Side-chain substitutions in a minibinder against a Corynebacterium DUF5318 protein

The starting design is a helical minibinder of 86 residues, which sits against its target mainly through its third and fourth helices. The target is a DUF5318 domain-containing protein from Corynebacterium, possibly just one domain of it.

Target sequence: MAYRNEVSYEWERAQHLRELRAGKLGPEEVCDADFFLRAAAEHHGVDMHKPCPVCGEEMRLTRWVYGDALKRRAGSARSEAEIAEIAAEGIEFTVHFVEVCPACRWNHLLRAATVYALG

Starting design: SRELRRQAKELLAEVARYLREEYGISISALRRMNKDEFLGAFVYGVFHVLSMEAMAILQEAYNEVEDDEGFFELLQELLAEIEEEQ

A model of the two together, with the target as the first chain:
């Protein structure tokens, strides 16, 4: 499988962190990962080897699939292998990459991309 | 709420059916799991068989019990009810 049409959300992430440090956002507004996001990080995520920008603990990367052709699978967390399997069905769809801190519940969208099968 | 609990039970039954059919995991086996084992299996099932709308309903049920232990206890109660109804 391959990715195209990648969109980065690093500017938004940096802005939220600036607002947090300035006191314009409280920790409860950005450290708010809900149950299914936390569970996705634990069960479908991978280690990022990247420190949480709030608490410094290691984060997990989660992948979320979207697209009309996915029907009820849309909005679910999947492993990279599972995403490759869906792409092999001949379906094009979007993947959102979300970082999650299991310790403090920081979470942020990092990028979105279109997934498709090679050849 | 009573309606939310009823909806969660129906969705849990769908997840349990998936886990049995694909992995041979019975309801009695699910009821014997500890919290971490059960929530892992449950979440795996949710992501494979339930829609975004259905998952949002389960998140609302979680929000009413407010922590992972409460959610585990709720889901275990619902599993017991599902098993008795078979």
């Amino acid at each position: 499988m391959a990715y195209r049409n990648e969109v980065s959300y690093e500017w938004e992430r940096a802005q939220h962190l600036r607002e947090l440090r300035a006191g314009k956002l409280g920790p409860e507004e950005v450290c708010d990962a809900d149950f299914f996001l936390r569970a996705a990080a634990e069960h479908h995520g991978v280690d990022m080897h990247k420190p949480c920008p709030v608490c410094g603990e290691e984060m997990r990367l989660t992948r979320w699939v979207y697209g009309d052709a996915l029907k009820r699978r849309a909005g679910s967390a999947r492993s990279e292998a599972e995403i490759a399997e869906i792409a092999a069905e001949g379906i094009e769809f979007t993947v959102h990459f979300v970082e999650v801190c299991p310790a403090c519940r920081w979470n942020h969208l990092l990028r979105a991309a279109t997934v498709y099968a090679l050849g | 709420s009573r309606e939310l609990r009823r909806q969660a039970k129906e969705l849990l039954a769908e997840v349990a059916r998936y886990l049995r059919e694909e992995y041979g995991i019975s309801i009695s086996a699910l009821r014997r799991m500890n919290k971490d084992e059960f929530l892992g299996a449950f979440v795996y099932g949710v992501f494979h068989v339930l829609s975004m709308e259905a998952m949002a309903i389960l998140q609302e049920a979680y929000n009413e019990v407010e922590d992972d232990e409460g959610f585990f206890e709720l889901l275990q109660e619902l599993l017991a009810e599902i098993e008795e109804e078979q």

Target Phe35 and Phe36 project from a helix into a largely hydrophobic face of the binder. Nearby, binder Phe47 lies between that helix, target Trp64 and a target loop running from Arg72 to Arg78. Salt bridges join binder Glu14 to target Arg72 and binder Asp68 to target Arg38.

All structures and binding effects here are computed, and only experiments could confirm them. Each mutant makes its substitutions in the running best binder, initially the starting design, and is compared with it.

1. Q: What happens on changing methionine 55 to valine and phenylalanine 71 to glutamine? A: The mutant ranks far worse. Binder Met55 originally rests against target Phe36, and binder Phe71 against target Phe35. Valine is shorter and glutamine is polar, so both target rings may lose cover, but the mutant cannot be placed reliably enough to check.

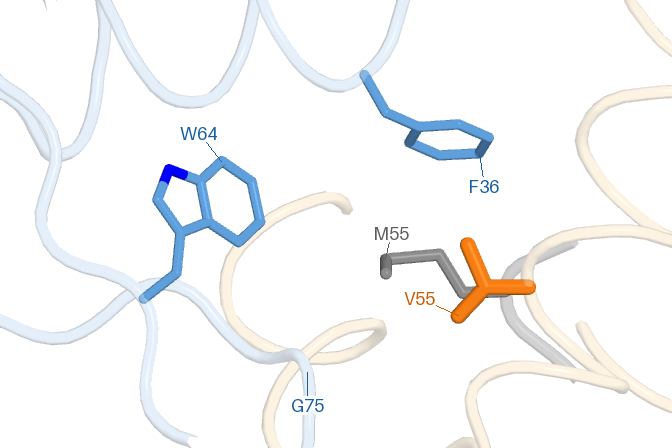
Methionine 55 to valine near target Phe36, Trp64 and Gly75, with the old side chain gray, the new one orange and target residues blue. These views use one predicted model apiece and draw its polar contacts as dashes; the description keeps to bonds found in a majority of the models.

2. Q: How about phenylalanine 47 to leucine with valine 49 to aspartate? A: Predicted binding is greatly reduced, and no dependable bound arrangement emerges. In the running best, binder Phe47 touches target Phe36, Ala40, His44, Trp64, Ser76 and Ala77, while the backbone of binder Val49 hydrogen-bonds to target Arg72. Leucine fills less space, and aspartate, a poor helix former, may disturb that backbone.

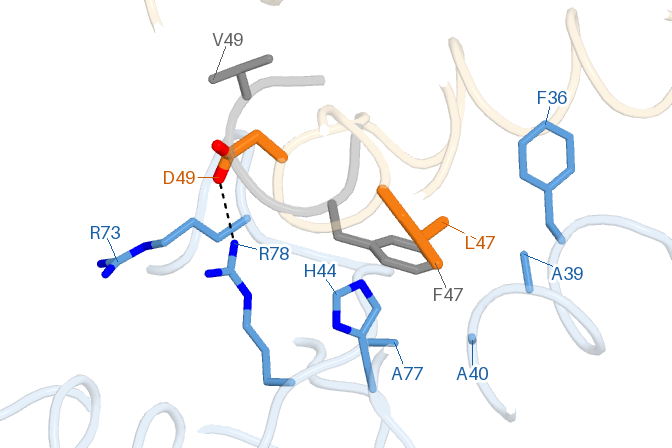
Phenylalanine 47 to leucine and valine 49 to aspartate, with target Phe36, His44, Arg73 and Arg78.

3. Q: What do tyrosine 44 to valine and phenylalanine 47 to tyrosine do? A: The calculation strongly disfavors them. Binder Val44 only grazes target His44, which the longer tyrosine lay against. Binder Tyr47 hydrogen-bonds to the backbone of target Phe36, but packing on that residue is lost at binder positions 43, 47 and 55. Accommodating the hydroxyl may cost more than its bond returns.

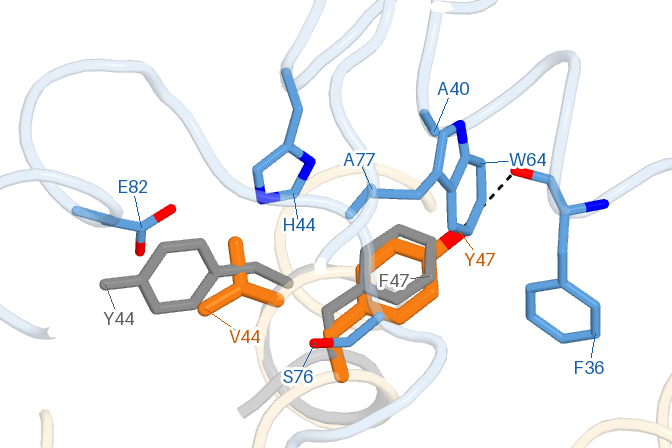
Phenylalanine 47 to tyrosine and tyrosine 44 to valine, with target Phe36, His44, Trp64 and Glu82.

4. Q: Where do glutamine 59 to methionine and tyrosine 62 to phenylalanine leave the design? A: It underperforms badly in silico. Binder Gln59 normally hydrogen-bonds to the backbone of target Phe35, and binder Tyr62 to target Arg38. The substitutions roughly preserve size but remove the polar groups responsible. Those bonds may help align helix 4, although the mutant's own placement is uncertain.

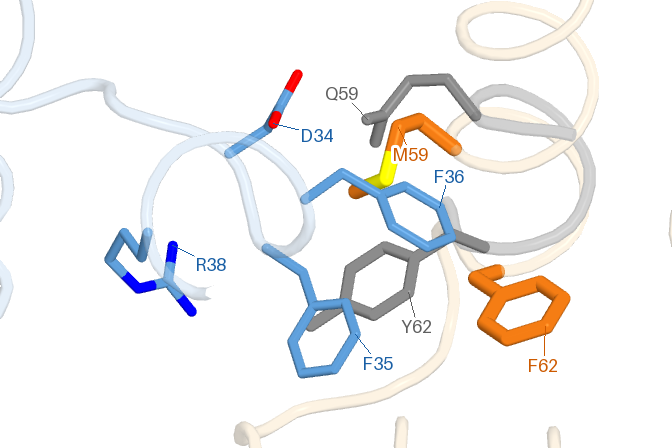
Glutamine 59 to methionine and tyrosine 62 to phenylalanine, with target Asp34, Phe35, Phe36 and Arg38.

5. Q: What if phenylalanine 47 to tyrosine comes with leucine 58 to phenylalanine? A: This pair ranks far worse. Both new rings touch target Phe36, and binder Tyr47 again bonds to its backbone, but binder Val43 and Gln59 no longer lie against it. Larger side chains around the target ring may simply displace their neighbors.

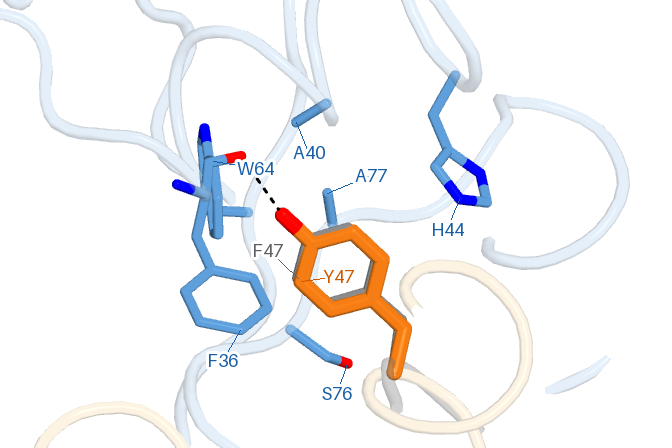
Phenylalanine 47 to tyrosine among target Phe36, Ala40, His44 and Trp64.

6. Q: How do histidine 48 to aspartate and glutamine 59 to methionine fare? A: They are predicted to diminish binding. Binder His48 hydrogen-bonds to target Glu82, whereas aspartate forms a salt bridge with target Arg78 and brings a like charge close to that glutamate. Binder Met59 keeps its packing but loses the bond to the backbone of target Phe35. Either cost could offset the new bridge.

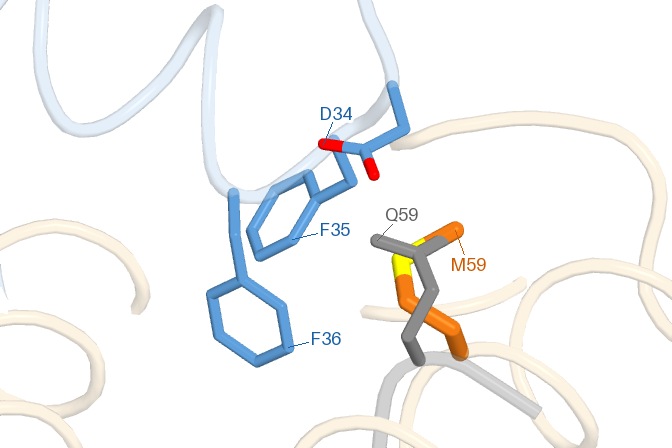
Glutamine 59 to methionine beside target Asp34, Phe35 and Phe36.

7. Q: What follows from glutamate 14 to arginine and phenylalanine 47 to histidine? A: Predicted binding is reduced. Reversing the charge at binder position 14 removes the salt bridge to target Arg72 and leaves no lasting contact. Binder His47 gains a hydrogen bond to the backbone of target Ala77 but lets go of target Phe36, Ala40 and His44. The effects cannot be separated.

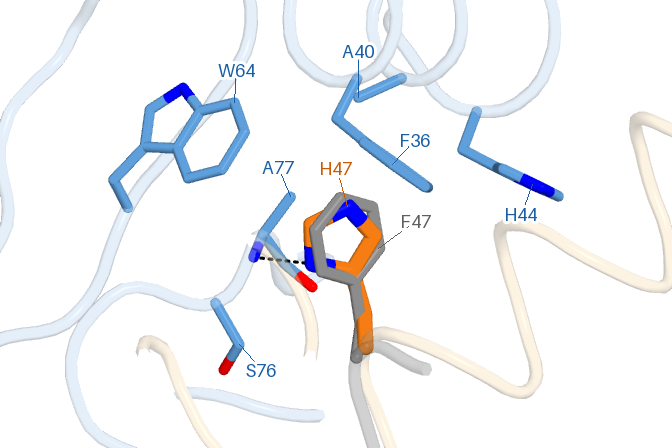
Phenylalanine 47 to histidine, with target Phe36, Trp64, Ser76 and Ala77.

8. Q: And glutamine 59 to arginine with aspartate 68 to tyrosine? A: The mutant is heavily disfavored by the calculation. Binder Arg59 exchanges the bond to the backbone of target Phe35 for a salt bridge with target Asp34. Binder Tyr68 hydrogen-bonds to target Glu42 but cannot keep the bridge to target Arg38. Elsewhere, binder Glu14 parts from target Arg72, and binder Phe42 and Val43 from target Phe36, suggesting that the whole interface shifts.

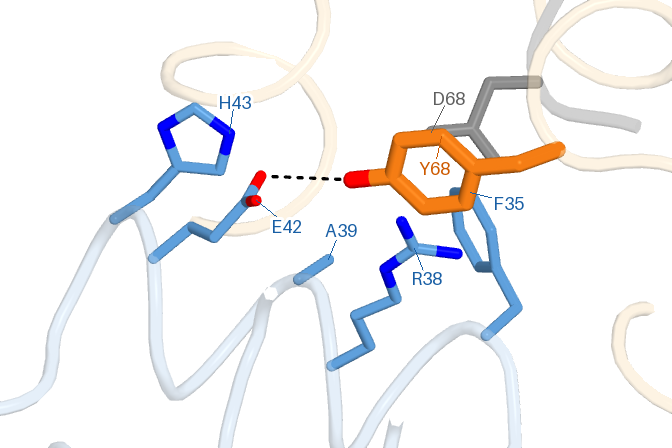
Aspartate 68 to tyrosine near target Phe35, Arg38 and Glu42.

9. Q: What is the effect of leucine 39 to phenylalanine plus phenylalanine 47 to tyrosine? A: The design ranks worse. Binder Phe39 touches target Phe35, as leucine did, and finds no new partner. Binder Tyr47 again reaches the backbone of target Phe36, while both it and binder Met55 stop packing against that residue. Looser cover of the target ring is a plausible cause.

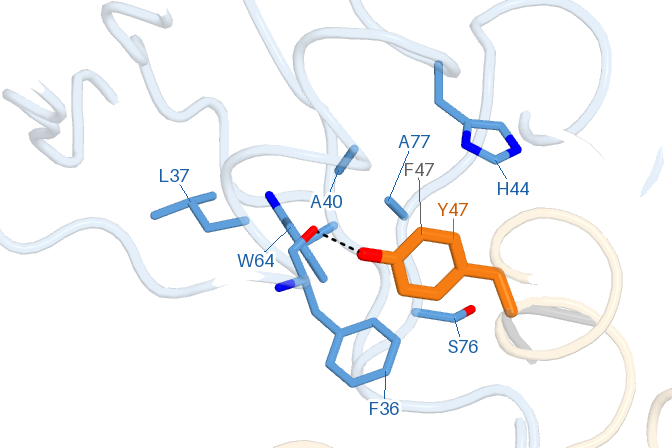
Phenylalanine 47 to tyrosine, with target Phe36, Leu37, Ala40 and Trp64.

10. Q: How does the binder respond to phenylalanine 42 to asparagine and tyrosine 44 to arginine? A: Predicted binding falls steeply, and the modelled complex is unreliable. The original rings lean on target Phe36 and target His44, respectively. A small amide and a flexible, charged side chain probably replace those broad surfaces poorly.

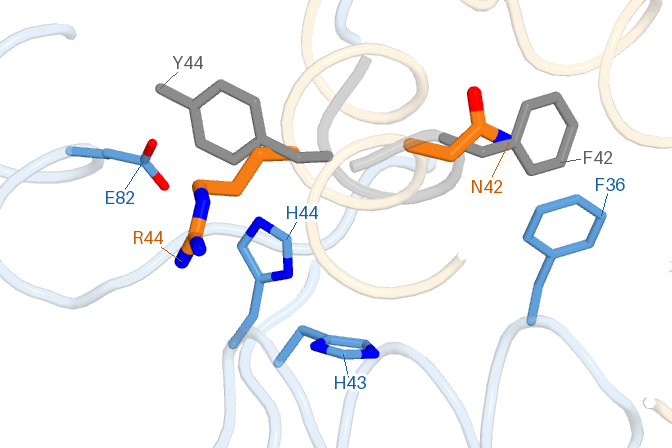
Phenylalanine 42 to asparagine and tyrosine 44 to arginine, overlaid on the earlier design's pose near target Phe36, His43, His44 and Glu82.

11. Q: What comes of leucine 58 to tyrosine and glutamine 59 to tyrosine? A: The mutant underperforms by a wide margin in silico. Both tyrosines contact target Phe36, but the hydrogen bond to the backbone of target Phe35 disappears. Binder Met55 also leaves target Phe36, and binder Glu14 loses its salt bridge. Adjacent bulky rings may be too much for this part of helix 4.

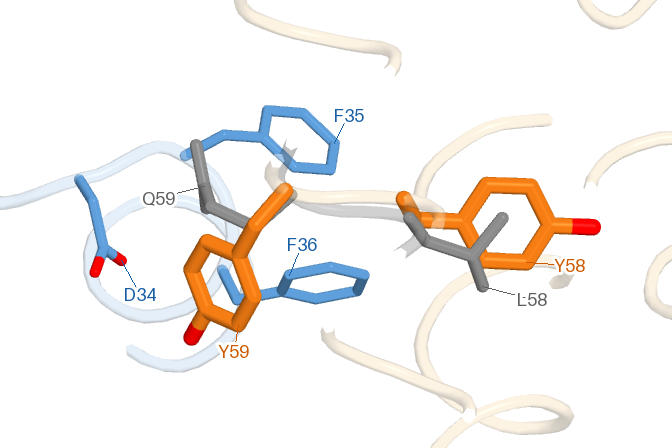
Glutamine 59 to tyrosine and leucine 58 to tyrosine beside target Asp34, Phe35 and Phe36.

12. Q: What about histidine 48 to glutamine and methionine 55 to arginine? A: Predicted binding is improved, and both substitutions carry forward into the running best. Binder Gln48 keeps the hydrogen bond to target Glu82 and adds one to target Arg78, as a neutral amide can both donate and accept. Binder Arg55 still lies along target Phe36 and now bonds to the backbone of target Gly75. Either substitution, or both, could explain the gain.

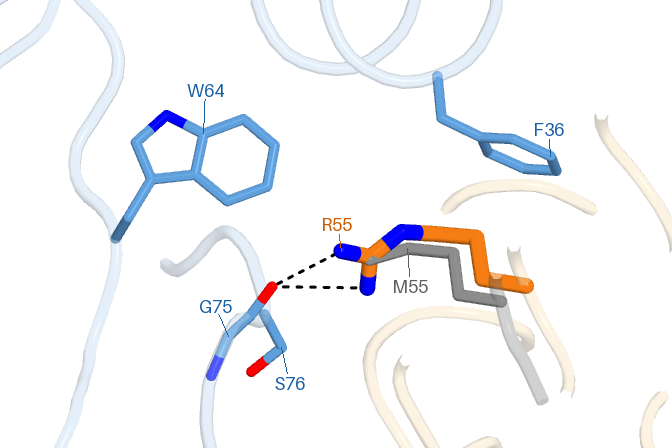
Methionine 55 to arginine, with target Phe36, Trp64, Gly75 and Ser76.

13. Q: How do valine 43 to tyrosine and glutamine 59 to leucine compare with the running best? A: They rank far worse, with no trustworthy placement on the target. Binder Val43 sits against target Phe35 and Ala39, where tyrosine may not fit. Leucine, meanwhile, cannot reproduce the hydrogen bonds that binder Gln59 now makes to the backbone of target Phe35 and Phe36.

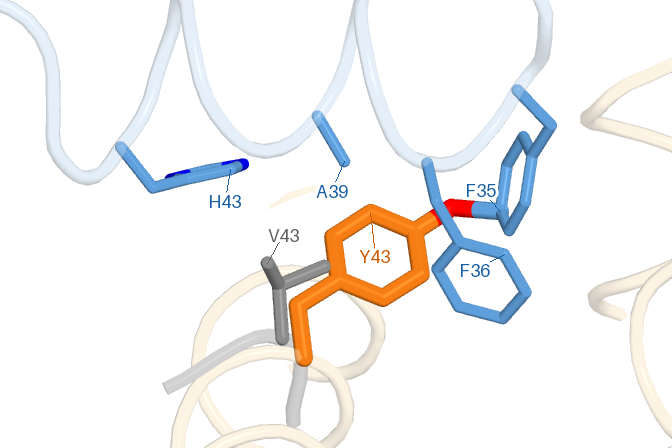
Valine 43 to tyrosine near target Phe35, Phe36, Ala39 and His43.

14. Q: What results from phenylalanine 47 to leucine with leucine 50 to tyrosine? A: The calculation disfavors this mutant. Binder Leu50 only brushes target Arg72, whereas tyrosine reaches target Phe36, Gly75 and Ser76 and bonds to the glycine's backbone. Binder Arg55 loses its own bond there, so the two may compete. Binder Leu47 also gives up target Ala40, His44 and Trp64 without adding a hydrogen bond.

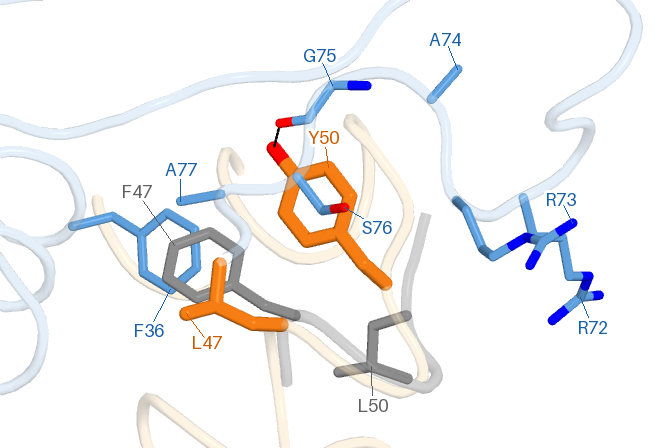
Phenylalanine 47 to leucine and leucine 50 to tyrosine, with target Phe36 and Arg72 through Ala77.

15. Q: What happens with glutamate 14 to lysine and glutamine 48 to phenylalanine? A: The pair is predicted to diminish binding sharply. Binder Lys14, like arginine earlier, forfeits the salt bridge to target Arg72. Binder Phe48 rests against target Arg78 and Glu82 but cannot hydrogen-bond to them, which probably makes it a poor neighbor for these charges.

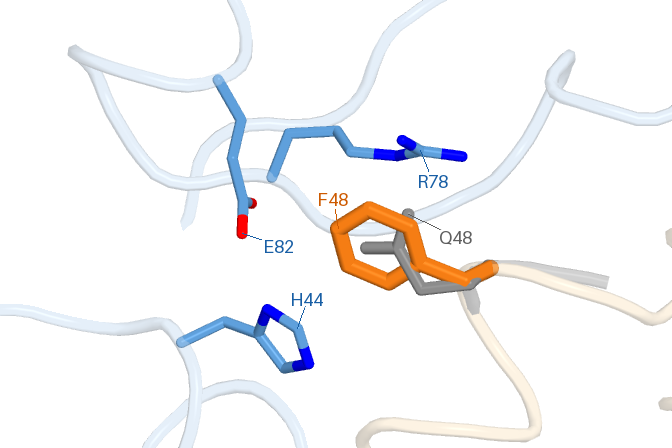
Glutamine 48 to phenylalanine beside target His44, Arg78 and Glu82.

16. Q: How does phenylalanine 47 to tyrosine do alongside serine 51 to glutamate? A: The mutant underperforms in silico. Binder Ser51 hardly reaches target Arg72, and glutamate lies against it without forming a salt bridge. Binder Tyr47 makes its usual bond to the backbone of target Phe36 but loses target His44. Binder Asp68 also approaches the like-charged target Glu42, and no single cause stands out.

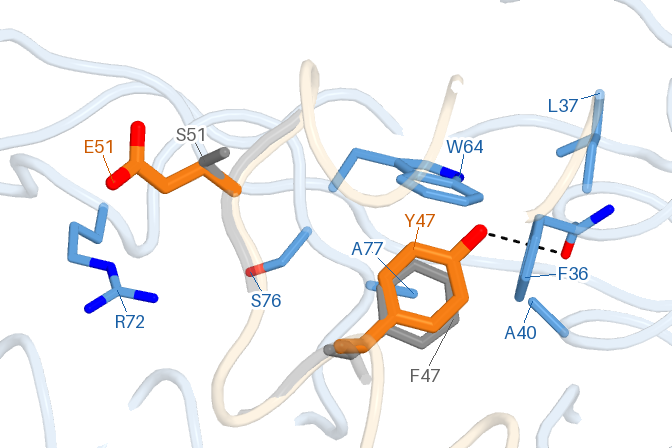
Phenylalanine 47 to tyrosine and serine 51 to glutamate, with target Phe36, Trp64, Arg72 and Ala77.

17. Q: What do phenylalanine 47 to asparagine and serine 51 to aspartate bring? A: The mutant outperforms the running best in silico and replaces it. Binder Asp51 forms a salt bridge with target Arg72. Binder Asn47 gives up target Phe36, Ala40, His44 and Trp64 but hydrogen-bonds to the backbone of target Ala77. Binder Arg55 leaves target Phe36 and adds a bond to the backbone of target Ala74. Polar contacts along the target loop may outweigh the lost packing, though neither substitution is tested alone.

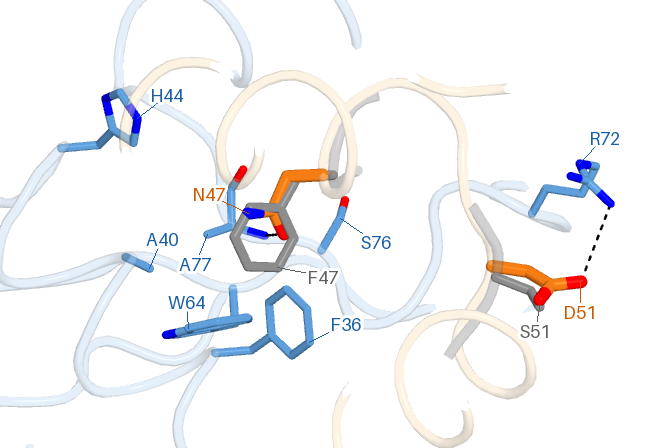
Phenylalanine 47 to asparagine and serine 51 to aspartate, with target Phe36, Arg72, Ser76 and Ala77.

The best design overall is mutant 17, which combines phenylalanine 47 to asparagine, histidine 48 to glutamine, serine 51 to aspartate and methionine 55 to arginine. It ranks far better than the start, and its interface is predicted with confidence.

Final design: SRELRRQAKELLAEVARYLREEYGISISALRRMNKDEFLGAFVYGVNQVLDMEARAILQEAYNEVEDDEGFFELLQELLAEIEEEQ

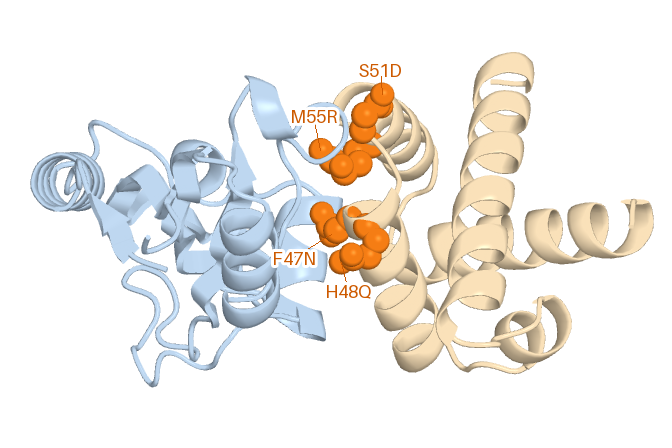
The final complex, with the target pale blue, the binder pale orange and side chains that differ from the start as orange spheres.

Against this target, the predictions favor a snug hydrophobic cover for target Phe35 and Phe36, supplied by binder Phe42, Val43, Val46, Leu58, Tyr62 and Phe71. At its rim they favor keeping binder Gln59, whose amide bonds to the target backbone, along with binder Tyr44 against target His44 and binder Asp68 opposite target Arg38.

Along the target loop, the predictions favor polar side chains of the right reach. These are acids at binder positions 14 and 51 for target Arg72, a neutral amide at binder position 48 for target Arg78 and Glu82, and binder Asn47 and Arg55 for the loop's backbone. Binder position 47 need not be aromatic, though every mutant with tyrosine, leucine or histidine there ranks worse.

The calculation disfavors mutants that crowd the target's phenylalanines with larger rings, make binder Phe42 or Phe71 polar, replace binder Gln59, or put a positive charge at binder position 14. Because all substitutions come in pairs, these preferences are inferences. Many lower-ranked mutants gain a hydrogen bond or salt bridge, so a new contact is best weighed against whatever it displaces.